# Designing a minibinder for an archaeal RNA phosphodiesterase

A loop arginine, reached by two different helices of the starting binder, marks this site on the RNA 2',3'-cyclic phosphodiesterase of a Micrarchaeota archaeon. Nearby strands present more arginines and several aromatic rings. All structures and binding changes described here are computational predictions, not experimental observations.

Target sequence: MPGHNSLNPGRILKTMRLFIAVPIPLNLKTRLEELGNEIKQEGIKLVKPENMHITLKFLGETSEEELEAIKNRLKNVRFGNFSCRVKDIGVFPNENYIRVVWAGSEDEGQMKSLAEAVQESLGGKKERFSSHITIGRVKKKVDLKNFLEAHRGEELGSFEVSEFRLMKSELKKEGPEYSVVETYPAEGADA

Starting binder, 64 residues: SEDREELMEKVEEMDPKDRERMLRIIRYYLSSGKMNYAELLILVKDEEEEGDYESFFDFVKKML

This is the structural model for those sequences.
Amino acid sequence: MPGHNSLNPGRILKTMRLFIAVPIPLNLKTRLEELGNEIKQEGIKLVKPENMHITLKFLGETSEEELEAIKNRLKNVRFGNFSCRVKDIGVFPNENYIRVVWAGSEDEGQMKSLAEAVQESLGGKKERFSSHITIGRVKKKVDLKNFLEAHRGEELGSFEVSEFRLMKSELKKEGPEYSVVETYPAEGADA
Amino acid sequence: SEDREELMEKVEEMDPKDRERMLRIIRYYLSSGKMNYAELLILVKDEEEEGDYESFFDFVKKML
Repeated sequence: MPGHNSLNPGRILKTMRLFIAVPIPLNLKTRLEELGNEIKQEGIKLVKPENMHITLKFLGETSEEELEAIKNRLKNVRFGNFSCRVKDIGVFPNENYIRVVWAGSEDEGQMKSLAEAVQESLGGKKERFSSHITIGRVKKKVDLKNFLEAHRGEELGSFEVSEFRLMKSELKKEGPEYSVVETYPAEGADA
Repeated sequence: SEDREELMEKVEEMDPKDRERMLRIIRYYLSSGKMNYAELLILVKDEEEEGDYESFFDFVKKML
């Protein structure tokens, strides 16, 4: 089971925070950073461009023993390339309670299908999936009405989804630092 | 109700110190009609990824 601390009799095993994500190209990260700068203010923590991604599945604290099984299962995920349109700016959970500011994506359900294939490869119960890129997190009550209205429905760019990655998250004082554990290409993405 | 089942599983998996406060928040927002299960689930999953429930609890307290 992903996200489970494993204990071996006689020792405590080290864990790491893992998640599975689709990377975002630099030109879109740059555009999203520009949008984030429009809401830069006290009480909003902006996501660093290098940390921007679409999460397919969060695994949480995972033991080193579980890691190799996860890698082997993820190698069996098959998917083809697809185009992802990044469009719209929104919030979670809703406009009366703004905790997260995000950019949405549209791809005829293909990102959801990929997230479901990942979930199925790892076992466990079906999970709700939301295809989005977090650009900022809100730490106190703010008024983003004008920002949201200005960018509602805005087309931000598109990119080819040709891989997903197993990522490691290290929580630091300055925010999380991410590193790539392994990359899983789409079928036929060799060129 | 799939959202309810997933939400409750996430809450049960939390450290005990966080679980009771999260349940009180969930009950408050559901009973007041301010959020539904899908909204609460999305919120909890984002806080799980962030890894800092104390910041979230402080934020909720300031909003109340």

Every mutation is in the binder. Each variant is built on and compared with the template, the best design so far, which is initially the starting binder.

## L41F

Problem: What is the verdict on L41F?

Solution: Unfavourable, with weaker predicted binding. Leu41 in helix 3 rests against the target's Arg128, and phenylalanine does the same. Elsewhere, the binder's Glu6 and Lys10 gain salt bridges, while its Glu49 loses contact with target Thr55. The ring may be too bulky here, though the contacts give no clear cause.

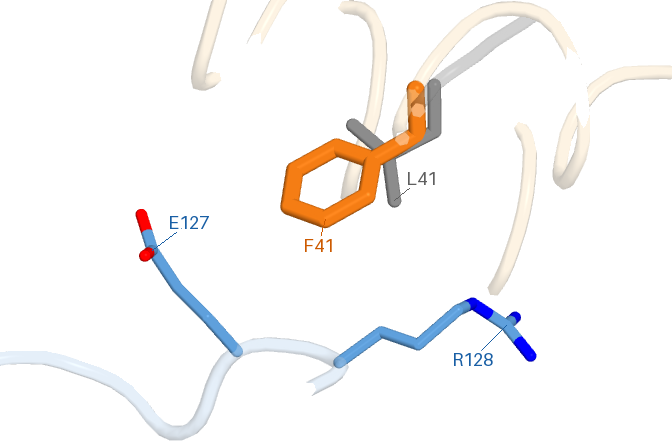
L41F near target Glu127 and Arg128, with the old side chain gray, the new one orange and target residues blue. Only one of the repeated predictions is pictured each time, with dashes for its possible hydrogen bonds; the text follows the consensus of the predictions, so the two can differ.

## E49Q

Problem: Does E49Q make a better or a worse binder?

Solution: Neither; predicted binding stays comparable, and the template is retained. Glu49 in helix 3 lies against target Thr55 and Phe58 and hydrogen-bonds to Arg17 through its backbone. Glutamine gives up only the Thr55 contact. A backbone bond needs no side-chain charge, which may explain the tolerance.

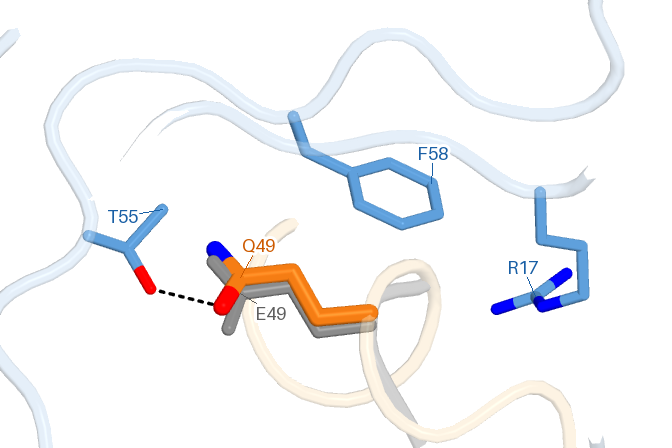
E49Q with target Arg17, Thr55 and Phe58.

## M35K+K45N+G51W

Problem: What happens to binding when the binder carries M35K+K45N+G51W?

Solution: It is predicted to deteriorate sharply. Met35, in a loop, covers target Pro93 and Tyr97, whereas lysine finds no stable partner. Asn45 in helix 3 loses the hydrogen bond that Lys45 makes to the target's Arg128 backbone. Trp51, replacing a loop glycine, only grazes target Arg17. The binder's Tyr29 also leaves Tyr97, and its Glu49 loses the bond to Arg17. New salt bridges elsewhere apparently cannot compensate, but no single mutation can be blamed.

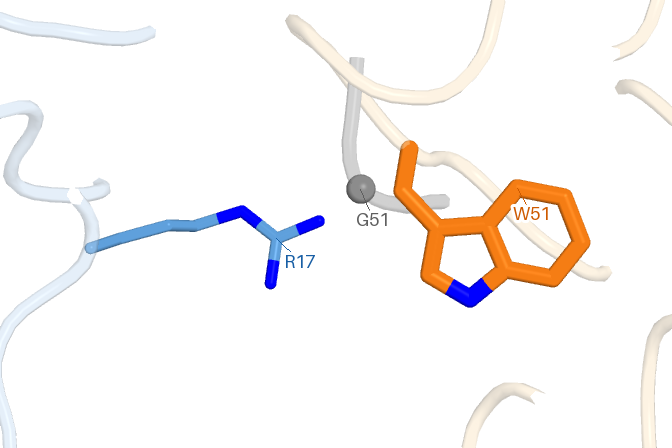
G51W beside target Arg17.

## E6F

Problem: After E6F, does predicted binding go up or down?

Solution: It goes down. Glu6 in helix 1 sits near the like-charged target Glu127, but hydrogen-bonds to the Arg128 backbone. Phenylalanine removes the repulsion and spreads over Lys125, Lys126 and Glu127. That hydrogen bond disappears, along with the salt bridge from binder Glu9 to Lys125. A rigid ring may suit this charged loop poorly.

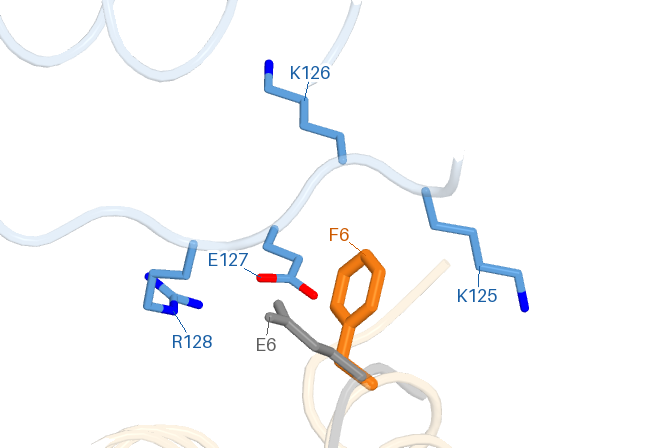
E6F against target Lys125, Lys126, Glu127 and Arg128.

## F59L

Problem: Tighter or looser binding after F59L?

Solution: Looser, by prediction. Phe59 in helix 4 nestles against target Arg99, Lys139 and Lys140. Leucine reaches the same residues, but the binder's Leu43 loses contact with target Pro93. The smaller side chain probably fills the space among these long basic side chains less well.

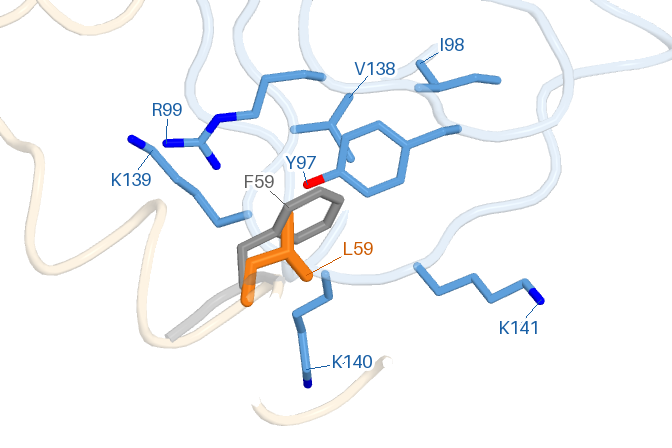
F59L among target Tyr97, Arg99, Lys139 and Lys140.

## E50R

Problem: How does E50R fare?

Solution: Unfavourably, with weaker computed binding. Glu50 in helix 3 lies along target Arg137 and forms a salt bridge with it. Arginine keeps the contact but puts two positive charges together, the likely reason for the decline.

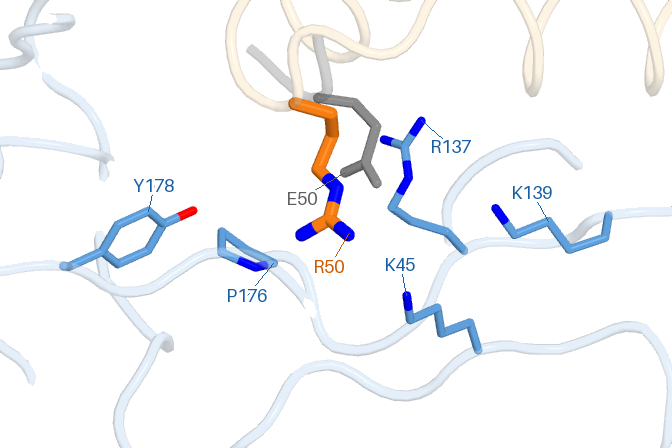
E50R with target Arg137, Lys139, Pro176 and Tyr178.

## I42K

Problem: Is the binder better or worse with I42K?

Solution: It is predicted to be worse. Ile42 in helix 3 touches target Phe92 and Arg128. Lysine keeps only Phe92, and the neighbouring binder Leu41 also comes away from Arg128. A positive charge is probably a poor replacement for a hydrophobic group between an aromatic ring and an arginine.

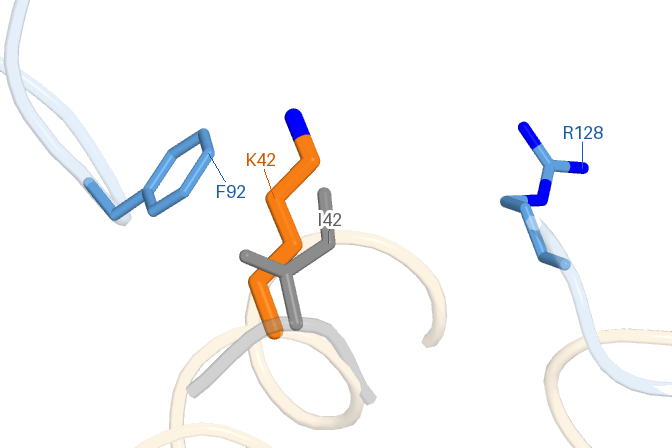
I42K with target Phe92 and Arg128.

## E50Q

Problem: What does E50Q do to binding?

Solution: Predicted binding improves, and this variant becomes the template. Glutamine stays against target Arg137 but gives up the glutamate's salt bridge, so the contacts do not explain the gain. One possibility is that a neutral amide costs less to shield from water, while the binder's Asp46 already offers Arg137 a countercharge.

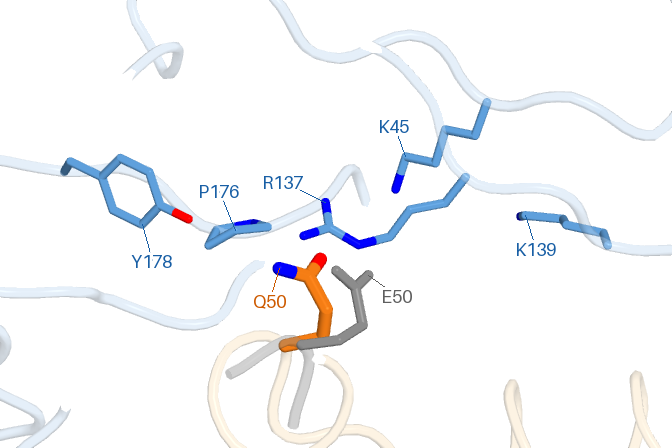
E50Q with target Arg137, Lys139, Pro176 and Tyr178.

## I42K+F56E+K62Q

Problem: Does modelled binding rise or fall after I42K+F56E+K62Q?

Solution: It falls steeply from that of the E50Q template. Lys42, like the isoleucine, touches target Phe92. In helix 4, Phe56 only brushes target Arg99, and glutamate gains a salt bridge there. Gln62 loses the lysine's faint contact with target Lys139 and Lys140, and binder Phe59 leaves Val138. I42K is unfavourable alone on the earlier template, so it may contribute, but each mutation's share is unknown.

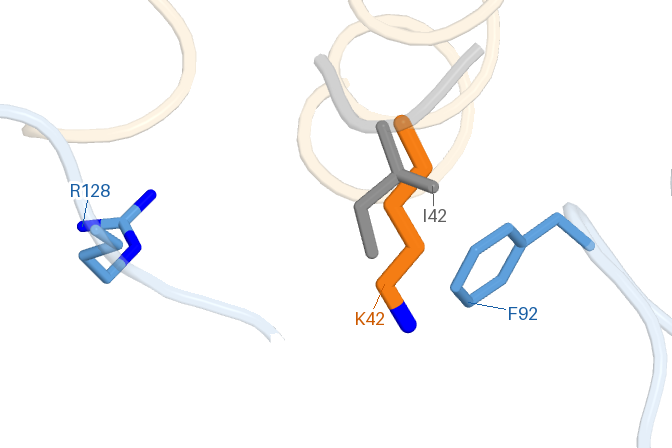
I42K, one mutation of this variant, with target Phe92 and Arg128.

## E49M

Problem: Is binding tighter or looser with E49M?

Solution: It is expected to be looser. Methionine preserves the backbone bond to target Arg17 and the contacts with Thr55 and Phe58, leaving no obvious cause. Since glutamine is tolerated, this position may prefer a polar side chain, charged or not.

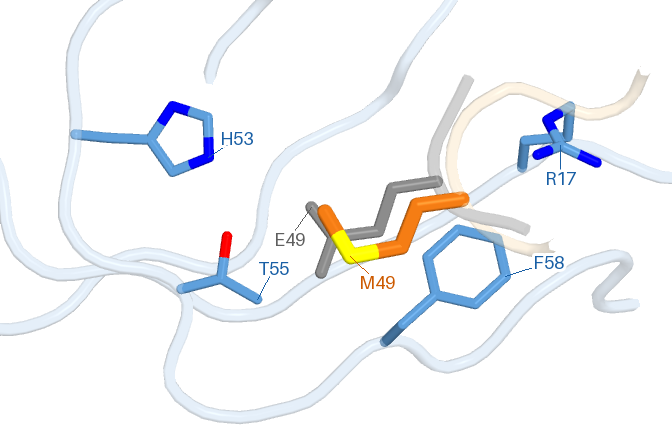
E49M with target Arg17, His53, Thr55 and Phe58.

## Q50I

Problem: What is the verdict on Q50I?

Solution: Unfavourable; predicted binding weakens. Isoleucine lies against target Arg137 just as glutamine does, but it is branched and cannot hydrogen-bond through its side chain. Taken together, the variants at binder position 50 suggest that a neutral yet polar group fits best.

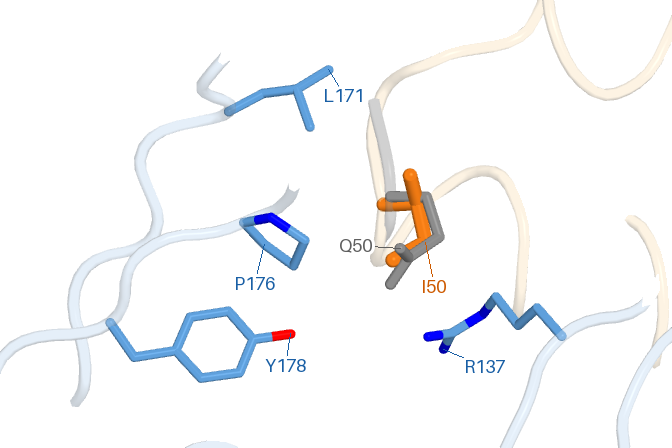
Q50I with target Arg137, Leu171, Pro176 and Tyr178.

## D3S+E39V+S55K

Problem: Does D3S+E39V+S55K give a better or a worse binder?

Solution: A far worse one in the prediction, which cannot place it on the target with confidence. In the template, Asp3 in helix 1 pairs with target Arg128, Glu39 in helix 3 touches Pro93 and hydrogen-bonds to Asn94, and Ser55 in helix 4 hydrogen-bonds to Arg99. Altering all these polar anchors at once may be too much, but the new contacts are too uncertain to interpret.

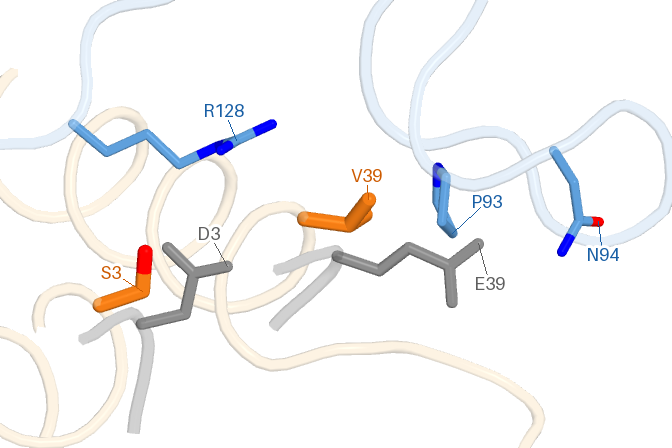
E39V and D3S with target Pro93, Asn94 and Arg128.

## F56H

Problem: What happens to binding when the binder carries F56H?

Solution: Predicted binding deteriorates greatly. Phe56 hardly meets target Arg99, and histidine only skims Arg99 and Tyr97. Yet binder Leu41 loses target Arg128 and binder Phe59 loses Val138, despite new salt bridges elsewhere. Phe56 may support the binder's own fold, which would also fit the result of the variant containing F56E.

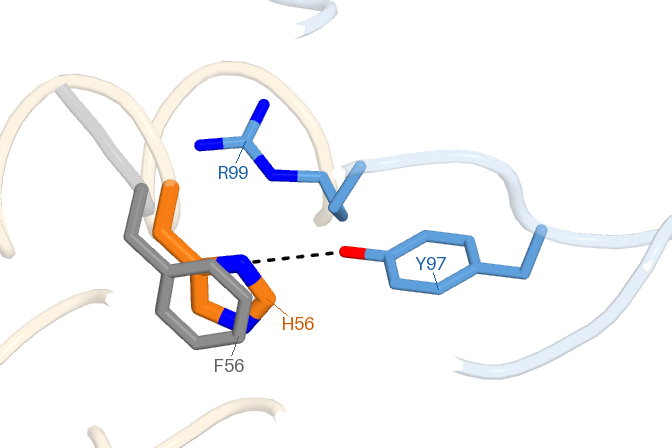
F56H near target Tyr97 and Arg99.

## D3G+E48D+G51A

Problem: After D3G+E48D+G51A, does predicted binding go up or down?

Solution: It goes down a long way. Gly3 loses the salt bridge to target Arg128, although binder Glu2 forms one instead. In helix 3, Asp48 keeps the backbone bond to target Arg17 but, being shorter than glutamate, misses Phe58. Ala51, like glycine, makes only glancing contact with Arg17 and Leu171. Lost packing or a strained loop could be responsible; the effects cannot be separated.

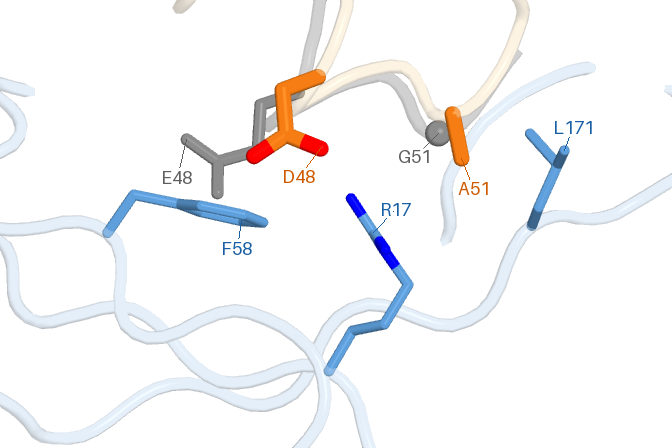
E48D and G51A with target Arg17, Phe58 and Leu171.

## E6M+Y29F+F59W

Problem: Tighter or looser binding after E6M+Y29F+F59W?

Solution: Tighter, by prediction, and this variant becomes the template. Met6 still touches target Glu127, shedding both the charge repulsion and the bond to the Arg128 backbone. Phe29 in helix 2 keeps the tyrosine's contact with target Tyr97. Trp59 retains Arg99 and Lys139, trades Val138 and Lys140 for Tyr97 and Ile98, and hydrogen-bonds to the Ile98 backbone, which a phenylalanine ring cannot do. Binder Glu2 gains a salt bridge to Arg128, and binder Lys62 settles against Lys140. Tryptophan is a plausible contributor, but the gain belongs to the mutations as a set.

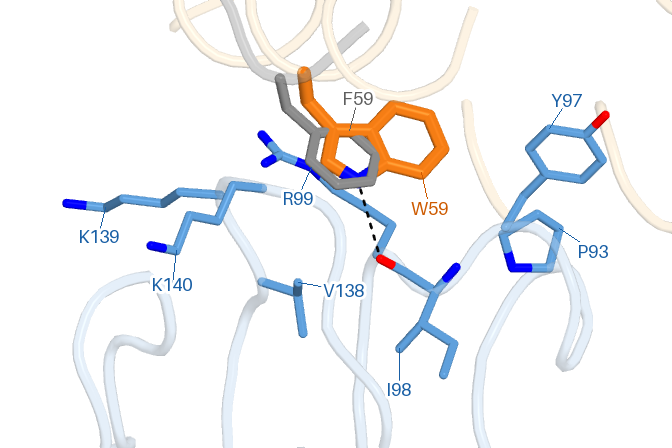
F59W among target Tyr97, Ile98, Arg99 and Lys139.

## The final design

The best design carries E6M+Y29F+E50Q+F59W. It is predicted to bind far better than the starting binder, with a confidently modelled interface.

Final sequence: SEDREMLMEKVEEMDPKDRERMLRIIRYFLSSGKMNYAELLILVKDEEEQGDYESFFDWVKKML

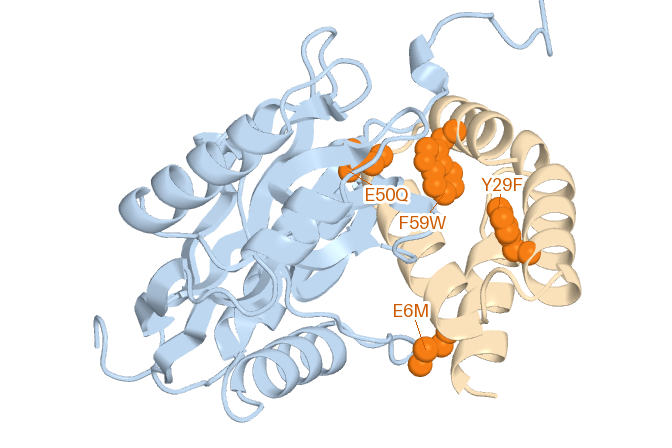
The whole final complex, with the target pale blue, the binder pale orange and side chains that differ from the start as orange spheres.

## What the target wants

The predictions favor a binder whose helix 3 runs across the site. That means aliphatic Leu41 and Ile42 by target Arg128 and Phe92, and acidic Asp46 and Glu47 facing Arg137 and Arg99. Binder positions 48 and 49 supply backbone bonds to target Arg17, with glutamate or glutamine suiting 49. Position 50 does best with neutral, polar glutamine.

On one flank, the favored design meets target Pro93, Tyr97, Ile98 and Arg99 with hydrophobic Phe29, Met35, Leu43 and Trp59, and keeps Phe56 despite its minimal contact. On the other, helix 1 offers acids to target Lys125 and Arg128 and places flexible Met6 against Glu127. Several of these choices are tested only in combination or never varied.

The predictions argue against phenylalanine at binder positions 6 and 41, positive charge at 42 and 50, methionine at 49, isoleucine at 50, histidine at 56 and leucine at 59. An extra salt bridge is no guarantee of better predicted binding at this site, so judge each one alongside the packing around it.